Client: How does an antibody grip a site where arginines, which need their charge balanced, sit among small and nonpolar residues that need close packing? My target is an antibiotic biosynthesis monooxygenase from Brevibacillus.

Target sequence: MLTVFIEYKVKEEQREAYLQEMSRIPQQVAERGGRGYRFYEGLDQPCLFVESFEVEDETVYQAIKAWRTGDRRFAPYLAGGLEKMHVWAFQPVALGRS

Starting antibody Fv: VH: QVQLVQSGAEVKKPGSSVKVSCKASGGNVSYPIASWVRQAPGQGLEWMGGIVLKVGYTNYAQKFQGRVTITADESTSTAYMELSSLRSEDTAVYYCAREVFIYDEDDPDDFEFDVIWGQGTTVTVSS VL: QSALTQPASVSASPGQSITISCTGTSSDVGRLENVSWYQQHPGKAPKLLIFDDSKRPSGVSHRFSGSKSGNTASLTISGLQAEDEADYYCSSDLEPPTVVFGTGTKVTVL

Consultant: All structures and outcomes here are predictions, untested by experiment. H: and L: mark the antibody's heavy and light chains, target residues have no prefix, and each chain is numbered sequentially. The starting design meets Arg72 with salt bridges from H:Glu99, L:Asp52 and L:Asp93, while CDR-H2 covers the helical surface around Ala66.

Client: What does H:P32L do?

Consultant: H:Pro32, in CDR-H1, has no stable contact with the target. The substitution is a predicted gain and is kept. Leucine rests against Gly70, Arg72 and Leu82, although H:Ile33 loses its packing on Gly70. The longer nonpolar side chain probably fills space that proline leaves open.

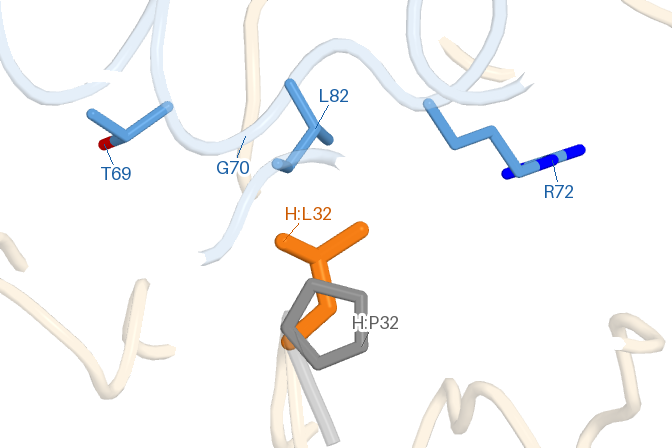
H:P32L beside Gly70, Arg72 and Leu82, with the old side chain gray, the new one orange and target residues blue. The close-ups each come from a single predicted structure, whose polar contacts are dashed; the text follows the consensus of the predictions, so the two can differ.

Client: And H:F113D?

Consultant: H:Phe113, in CDR-H3, lies against Arg72. With aspartate, computed binding goes down, so phenylalanine stays. The acid hardly reaches Arg72, and packing on Gly81 and Trp67 is lost elsewhere. Arg72 already has acidic partners and seems to need a ring here.

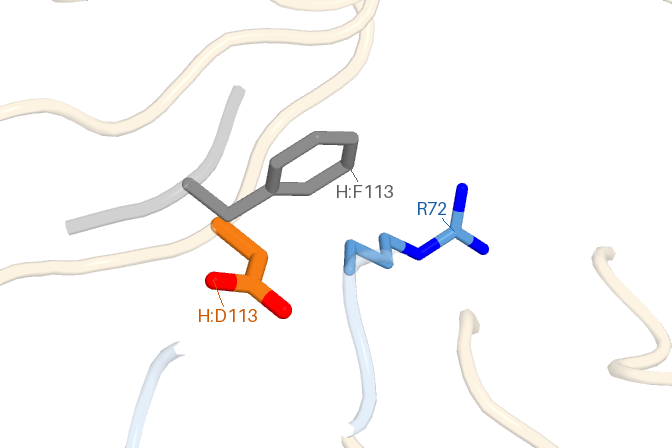
H:F113D next to Arg72.

Client: What about H:K54R, L:V29D, L:N34F and L:E95P together?

Consultant: H:Lys54, in CDR-H2, hydrogen-bonds to the backbone of Leu82, Glu83 and Met85. In CDR-L1, L:Val29 has no lasting contact and L:Asn34 grazes Arg72 and Arg73. L:Glu95, in CDR-L3, forms a salt bridge with Arg32 and leans on Trp67.

The prediction is essentially unchanged, and nothing is kept. Arginine bonds to the Leu82 and Met85 backbone and touches Thr69 and Glu83. Phenylalanine meets Arg73, while proline touches Arg32 without a salt bridge. Gains and losses may cancel.

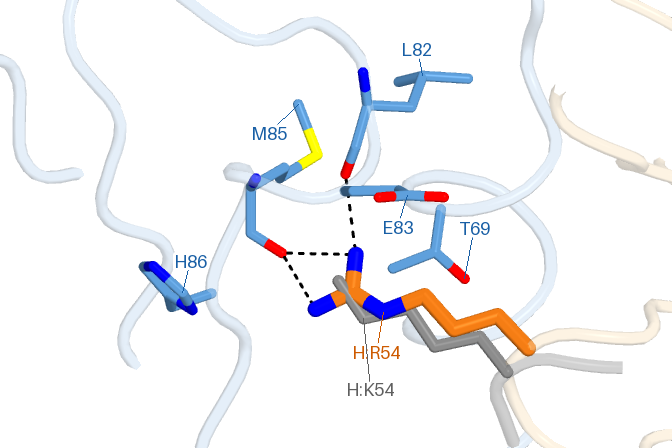
H:K54R with Thr69, Leu82, Glu83 and Met85.

Client: How do H:V55W, L:S36Q, L:F51E and L:E95F fare?

Consultant: H:Val55, in CDR-H2, sits against Lys65 and Ala66. L:Ser36 in CDR-L1 and L:Phe51 in the framework only brush Arg72, and L:Glu95 engages Arg32 and Trp67.

This variant underperforms in silico and is dropped. Tryptophan hydrogen-bonds to Thr69 but leaves Ala66. Glutamine and glutamate both bond to Arg72, which loses L:Asp52, and phenylalanine touches Arg32 but gives up the salt bridge and Trp67. The new bonds apparently fail to repay these losses, though no single substitution can be blamed.

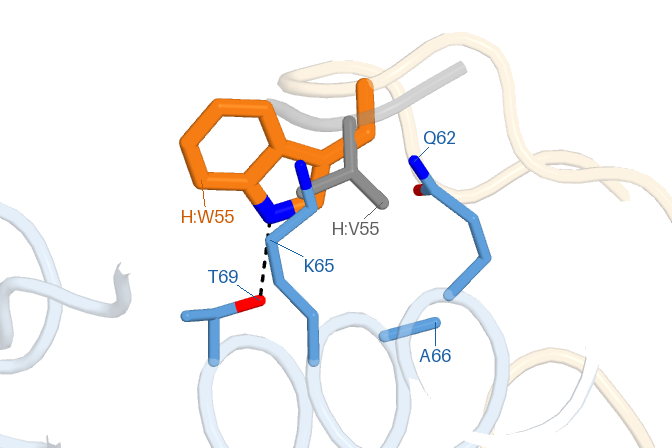
H:V55W among Gln62, Lys65, Ala66 and Thr69.

Client: What comes of H:F113Y, L:N34Y and L:E95D?

Consultant: H:Phe113 rests on Arg72, L:Asn34 skims Arg72 and Arg73, and L:Glu95 holds Arg32 and Trp67. The combination is predicted to improve binding and becomes the best design so far. L:Tyr34 lies along Arg73 and hydrogen-bonds to it, while H:Tyr113 and L:Asp95 preserve their predecessors' contacts. Engaging Arg73 is a plausible cause, but the three substitutions arrive together.

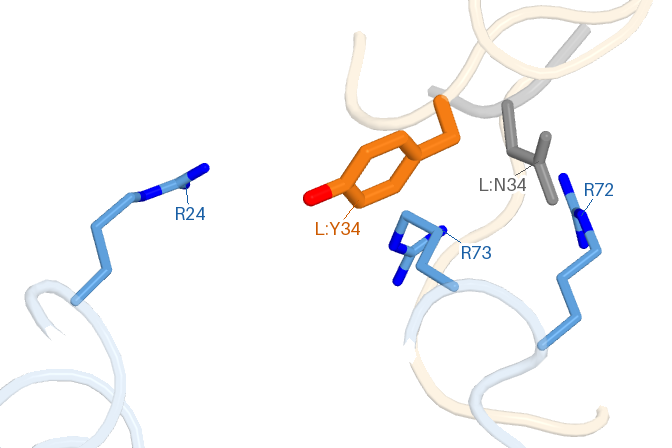
L:N34Y with Arg24, Arg72 and Arg73.

Client: What about H:F101I?

Consultant: H:Phe101, in CDR-H3, nestles against Arg72, Ala75 and Leu82. The result is a predicted loss, so the ring stays. Isoleucine makes no stable contact, and H:Leu32 slips off Gly70. Being hydrophobic is probably not enough without the ring's reach and flat shape.

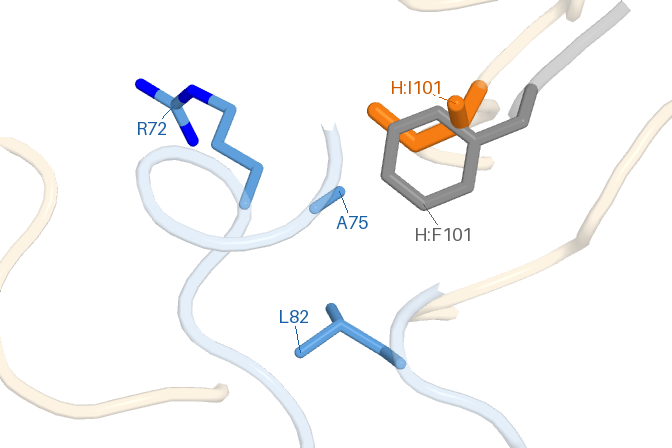
H:F101I near Arg72, Ala75 and Leu82.

Client: And H:V55T, H:Y113F, H:D114N and L:D95E?

Consultant: H:Val55 covers Lys65 and Ala66, H:Tyr113 contacts Arg72, and its neighbor H:Asp114 has no regular target partner. L:Asp95 engages Arg32 and Trp67.

Computed binding goes down sharply, and all four are discarded. Threonine loses Ala66, glutamate keeps Arg32 but loses Trp67, and H:Phe101 parts from Leu82. Phenylalanine still meets Arg72, and asparagine adds no contact. A polar hydroxyl may suit the Ala66 patch poorly, but its share of so large a loss is unknown.

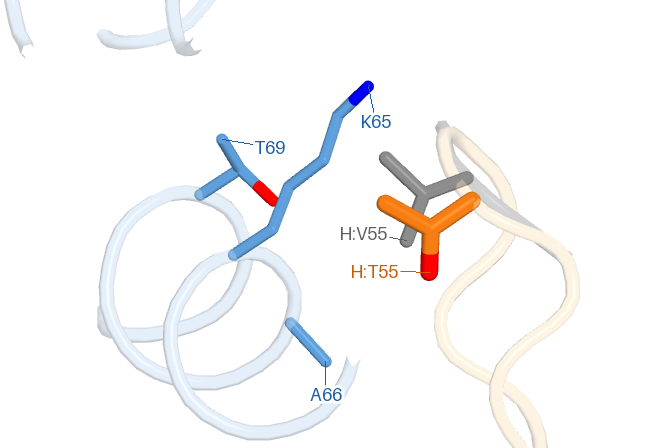
H:V55T beside Lys65, Ala66 and Thr69.

Client: What happens with H:A34S, H:E105P, L:Y34N and L:D95P?

Consultant: Neither H:Ala34 in CDR-H1 nor H:Glu105 in CDR-H3 consistently touches the target. L:Tyr34 holds Arg73, and L:Asp95 holds Arg32 and Trp67. The set is predicted to impair binding and is left behind. The heavy-chain positions still make no stable contact, asparagine merely grazes Arg72, and proline scarcely reaches Arg32. Releasing both Arg73 and Arg32 is the likely cost.

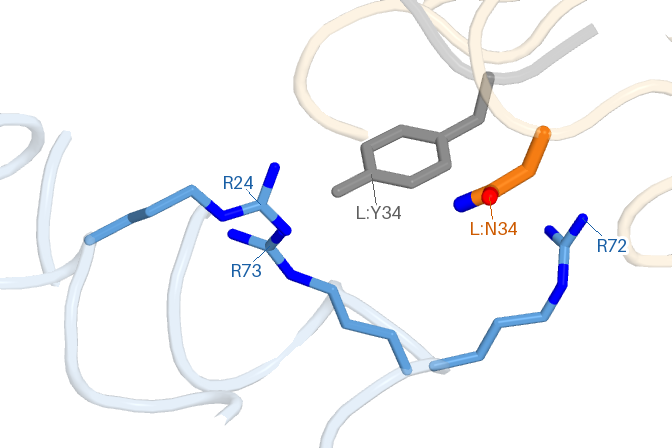
L:Y34N with Arg24, Arg72 and Arg73.

Client: How about H:K54Q, H:F101L, H:F111V and H:Y113F?

Consultant: H:Lys54 bonds to the backbone of the loop around Glu83. In CDR-H3, H:Phe101 touches Arg72, Ala75 and Leu82, H:Phe111 covers Ala75 and Pro76, and H:Tyr113 meets Arg72.

In silico, this variant underperforms the best design so far and is set aside. Glutamine only skims the loop, leucine retains just Ala75, and valine loses touch, while H:Phe113 stays on Arg72. H:Asp109 gains a salt bridge to Lys11 but nears the like-charged Glu13. Smaller nonpolar side chains and lost backbone bonds may both contribute.

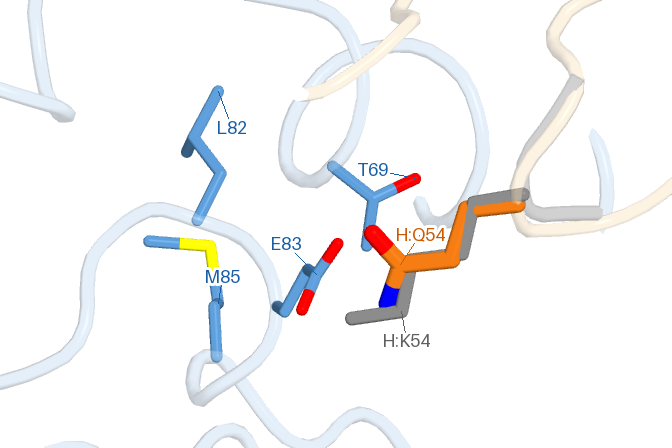
H:K54Q with Thr69, Leu82, Glu83 and Met85.

Client: What do H:Y57R, L:S36D and L:F51E give?

Consultant: H:Tyr57, in CDR-H2, spans Gln62, Ala63 and Ala66, while L:Ser36 and L:Phe51 lie at the fringe of Arg72. Computed binding stays about level, and none is adopted. Arginine keeps Ala63 and Ala66, and L:Glu51 remains peripheral. L:Asp36 forms a salt bridge to Arg72, but H:Glu99 and L:Asp52 lose theirs. L:Tyr34 gains hydrogen bonds to Asp71 and Arg72 as H:Lys54 loses Glu83. Extra acids seem to displace Arg72's existing partners.

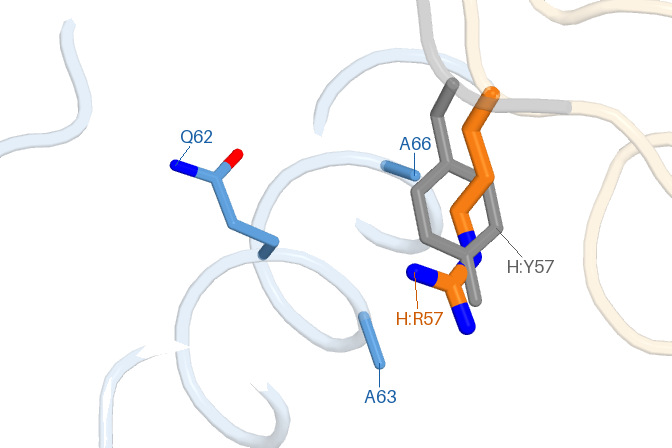
H:Y57R alongside Gln62, Ala63 and Ala66.

Client: And H:K54R, H:D110Y, L:V29E and L:F51L?

Consultant: H:Lys54 bonds to the backbone of Leu82, Glu83 and Met85. H:Asp110, in CDR-H3, and L:Val29 lack stable contacts, and L:Phe51 brushes Arg72.

This variant outperforms the best design so far in silico, so all four carry forward. Arginine bonds to the Leu82 and Met85 backbone and lies against Glu83, while the others add no contact. The contacts do not explain the gain, and H:K54R also appears in an earlier variant with no net change.

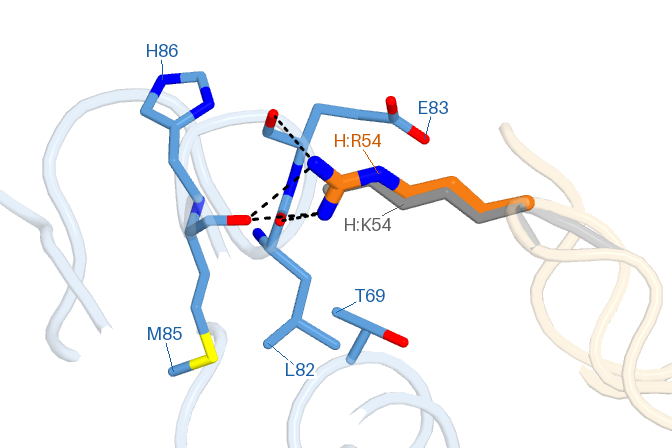
H:K54R near Leu82, Glu83, Met85 and His86.

Client: What does H:Y113F do alone?

Consultant: H:Tyr113 now hydrogen-bonds to Arg72 as well as resting against it. The prediction hardly moves, and tyrosine is retained. Phenylalanine keeps the packing without the bond, suggesting that the ring matters more than the hydroxyl.

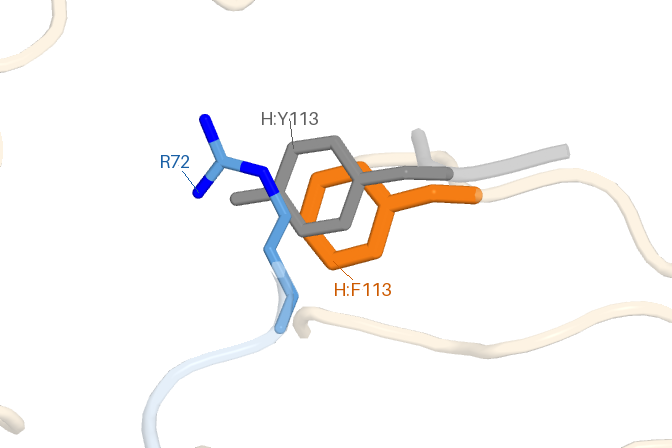
H:Y113F next to Arg72.

Client: What about H:I33Y?

Consultant: H:Ile33, in CDR-H1, makes only glancing contact with Gly70. The substitution brings a large predicted loss and is rejected. Tyrosine hydrogen-bonds to Arg72, and H:Ser30 gains a bond to Glu83, so the contacts leave the loss unexplained. The bulkier side chain might crowd its surroundings.

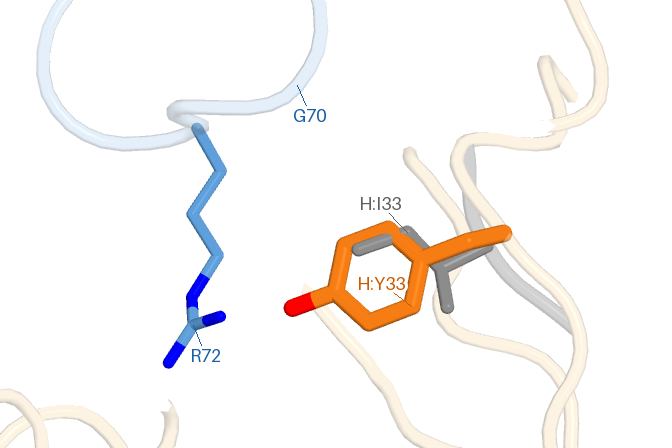
H:I33Y beside Gly70 and Arg72.

Client: And L:D95P by itself?

Consultant: L:Asp95 pairs with Arg32 and leans on Trp67. Proline is predicted to impair binding, so aspartate remains. The salt bridge and this position's Trp67 contact disappear, and new packing of L:Pro96 on Asp71 apparently cannot compensate. Other substitutions may mask such a cost in the earlier neutral variant containing this proline.

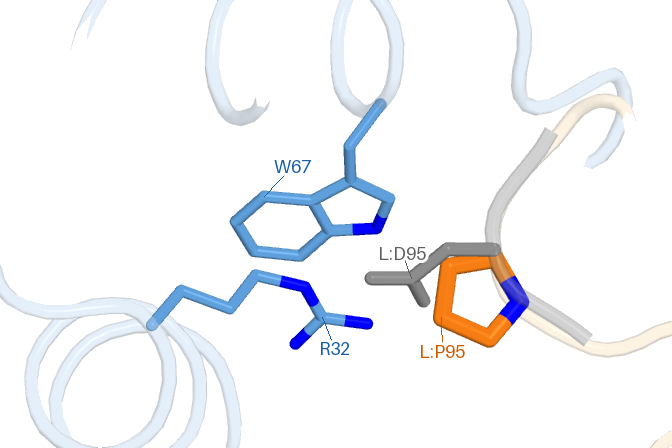
L:D95P with Arg32 and Trp67.

Client: How does H:F101W fare?

Consultant: H:Phe101 fits against Arg72, Ala75 and Leu82. Computed binding goes down with tryptophan, which is not kept. It touches Arg72 and Ala75 but misses Leu82, and H:Leu32 loses Arg72. Since isoleucine also underperforms, this spot seems to select for shape more than bulk.

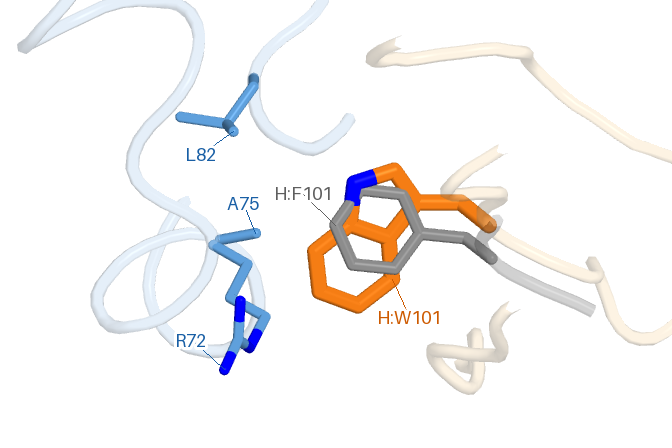
H:F101W near Arg72, Ala75 and Leu82.

Client: Which design is best overall?

Consultant: The one carrying H:P32L, H:K54R, H:D110Y, H:F113Y, L:V29E, L:N34Y, L:F51L and L:E95D. It far outperforms the start in silico, and its interface is modelled with confidence.

Its sequence: VH: QVQLVQSGAEVKKPGSSVKVSCKASGGNVSYLIASWVRQAPGQGLEWMGGIVLRVGYTNYAQKFQGRVTITADESTSTAYMELSSLRSEDTAVYYCAREVFIYDEDDPDYFEYDVIWGQGTTVTVSS VL: QSALTQPASVSASPGQSITISCTGTSSDEGRLEYVSWYQQHPGKAPKLLILDDSKRPSGVSHRFSGSKSGNTASLTISGLQAEDEADYYCSSDLDPPTVVFGTGTKVTVL

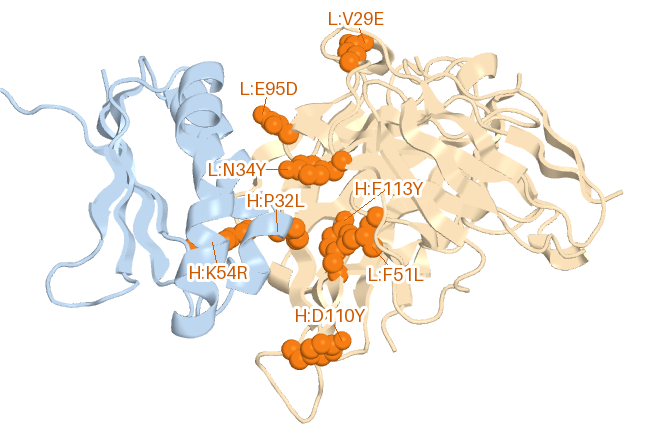
The final complex, with the target pale blue, the binder pale orange and side chains that differ from the start as orange spheres.

Client: So what does this target want from a binder?

Consultant: The predictions favor surrounding Arg72 with both charge and packing: acids at H:99, L:52 and L:93, leucine at H:32, phenylalanine at H:101, and tyrosine or phenylalanine at H:113. They also favor an acid at L:95 for Arg32, with L:Pro96 beside it on Trp67.

With less certainty, because the evidence comes from combined substitutions, they favor tyrosine at L:34 for Arg73, arginine or lysine at H:54 for the Leu82 and Met85 backbone, valine at H:55 for Ala66, and phenylalanine at H:111 for Ala75 and Pro76.

They argue against trading the H:113 ring for an acid, resizing H:Phe101, and placing tyrosine at H:33 or proline at L:95. Crowding more acids around Arg72 brings no predicted gain.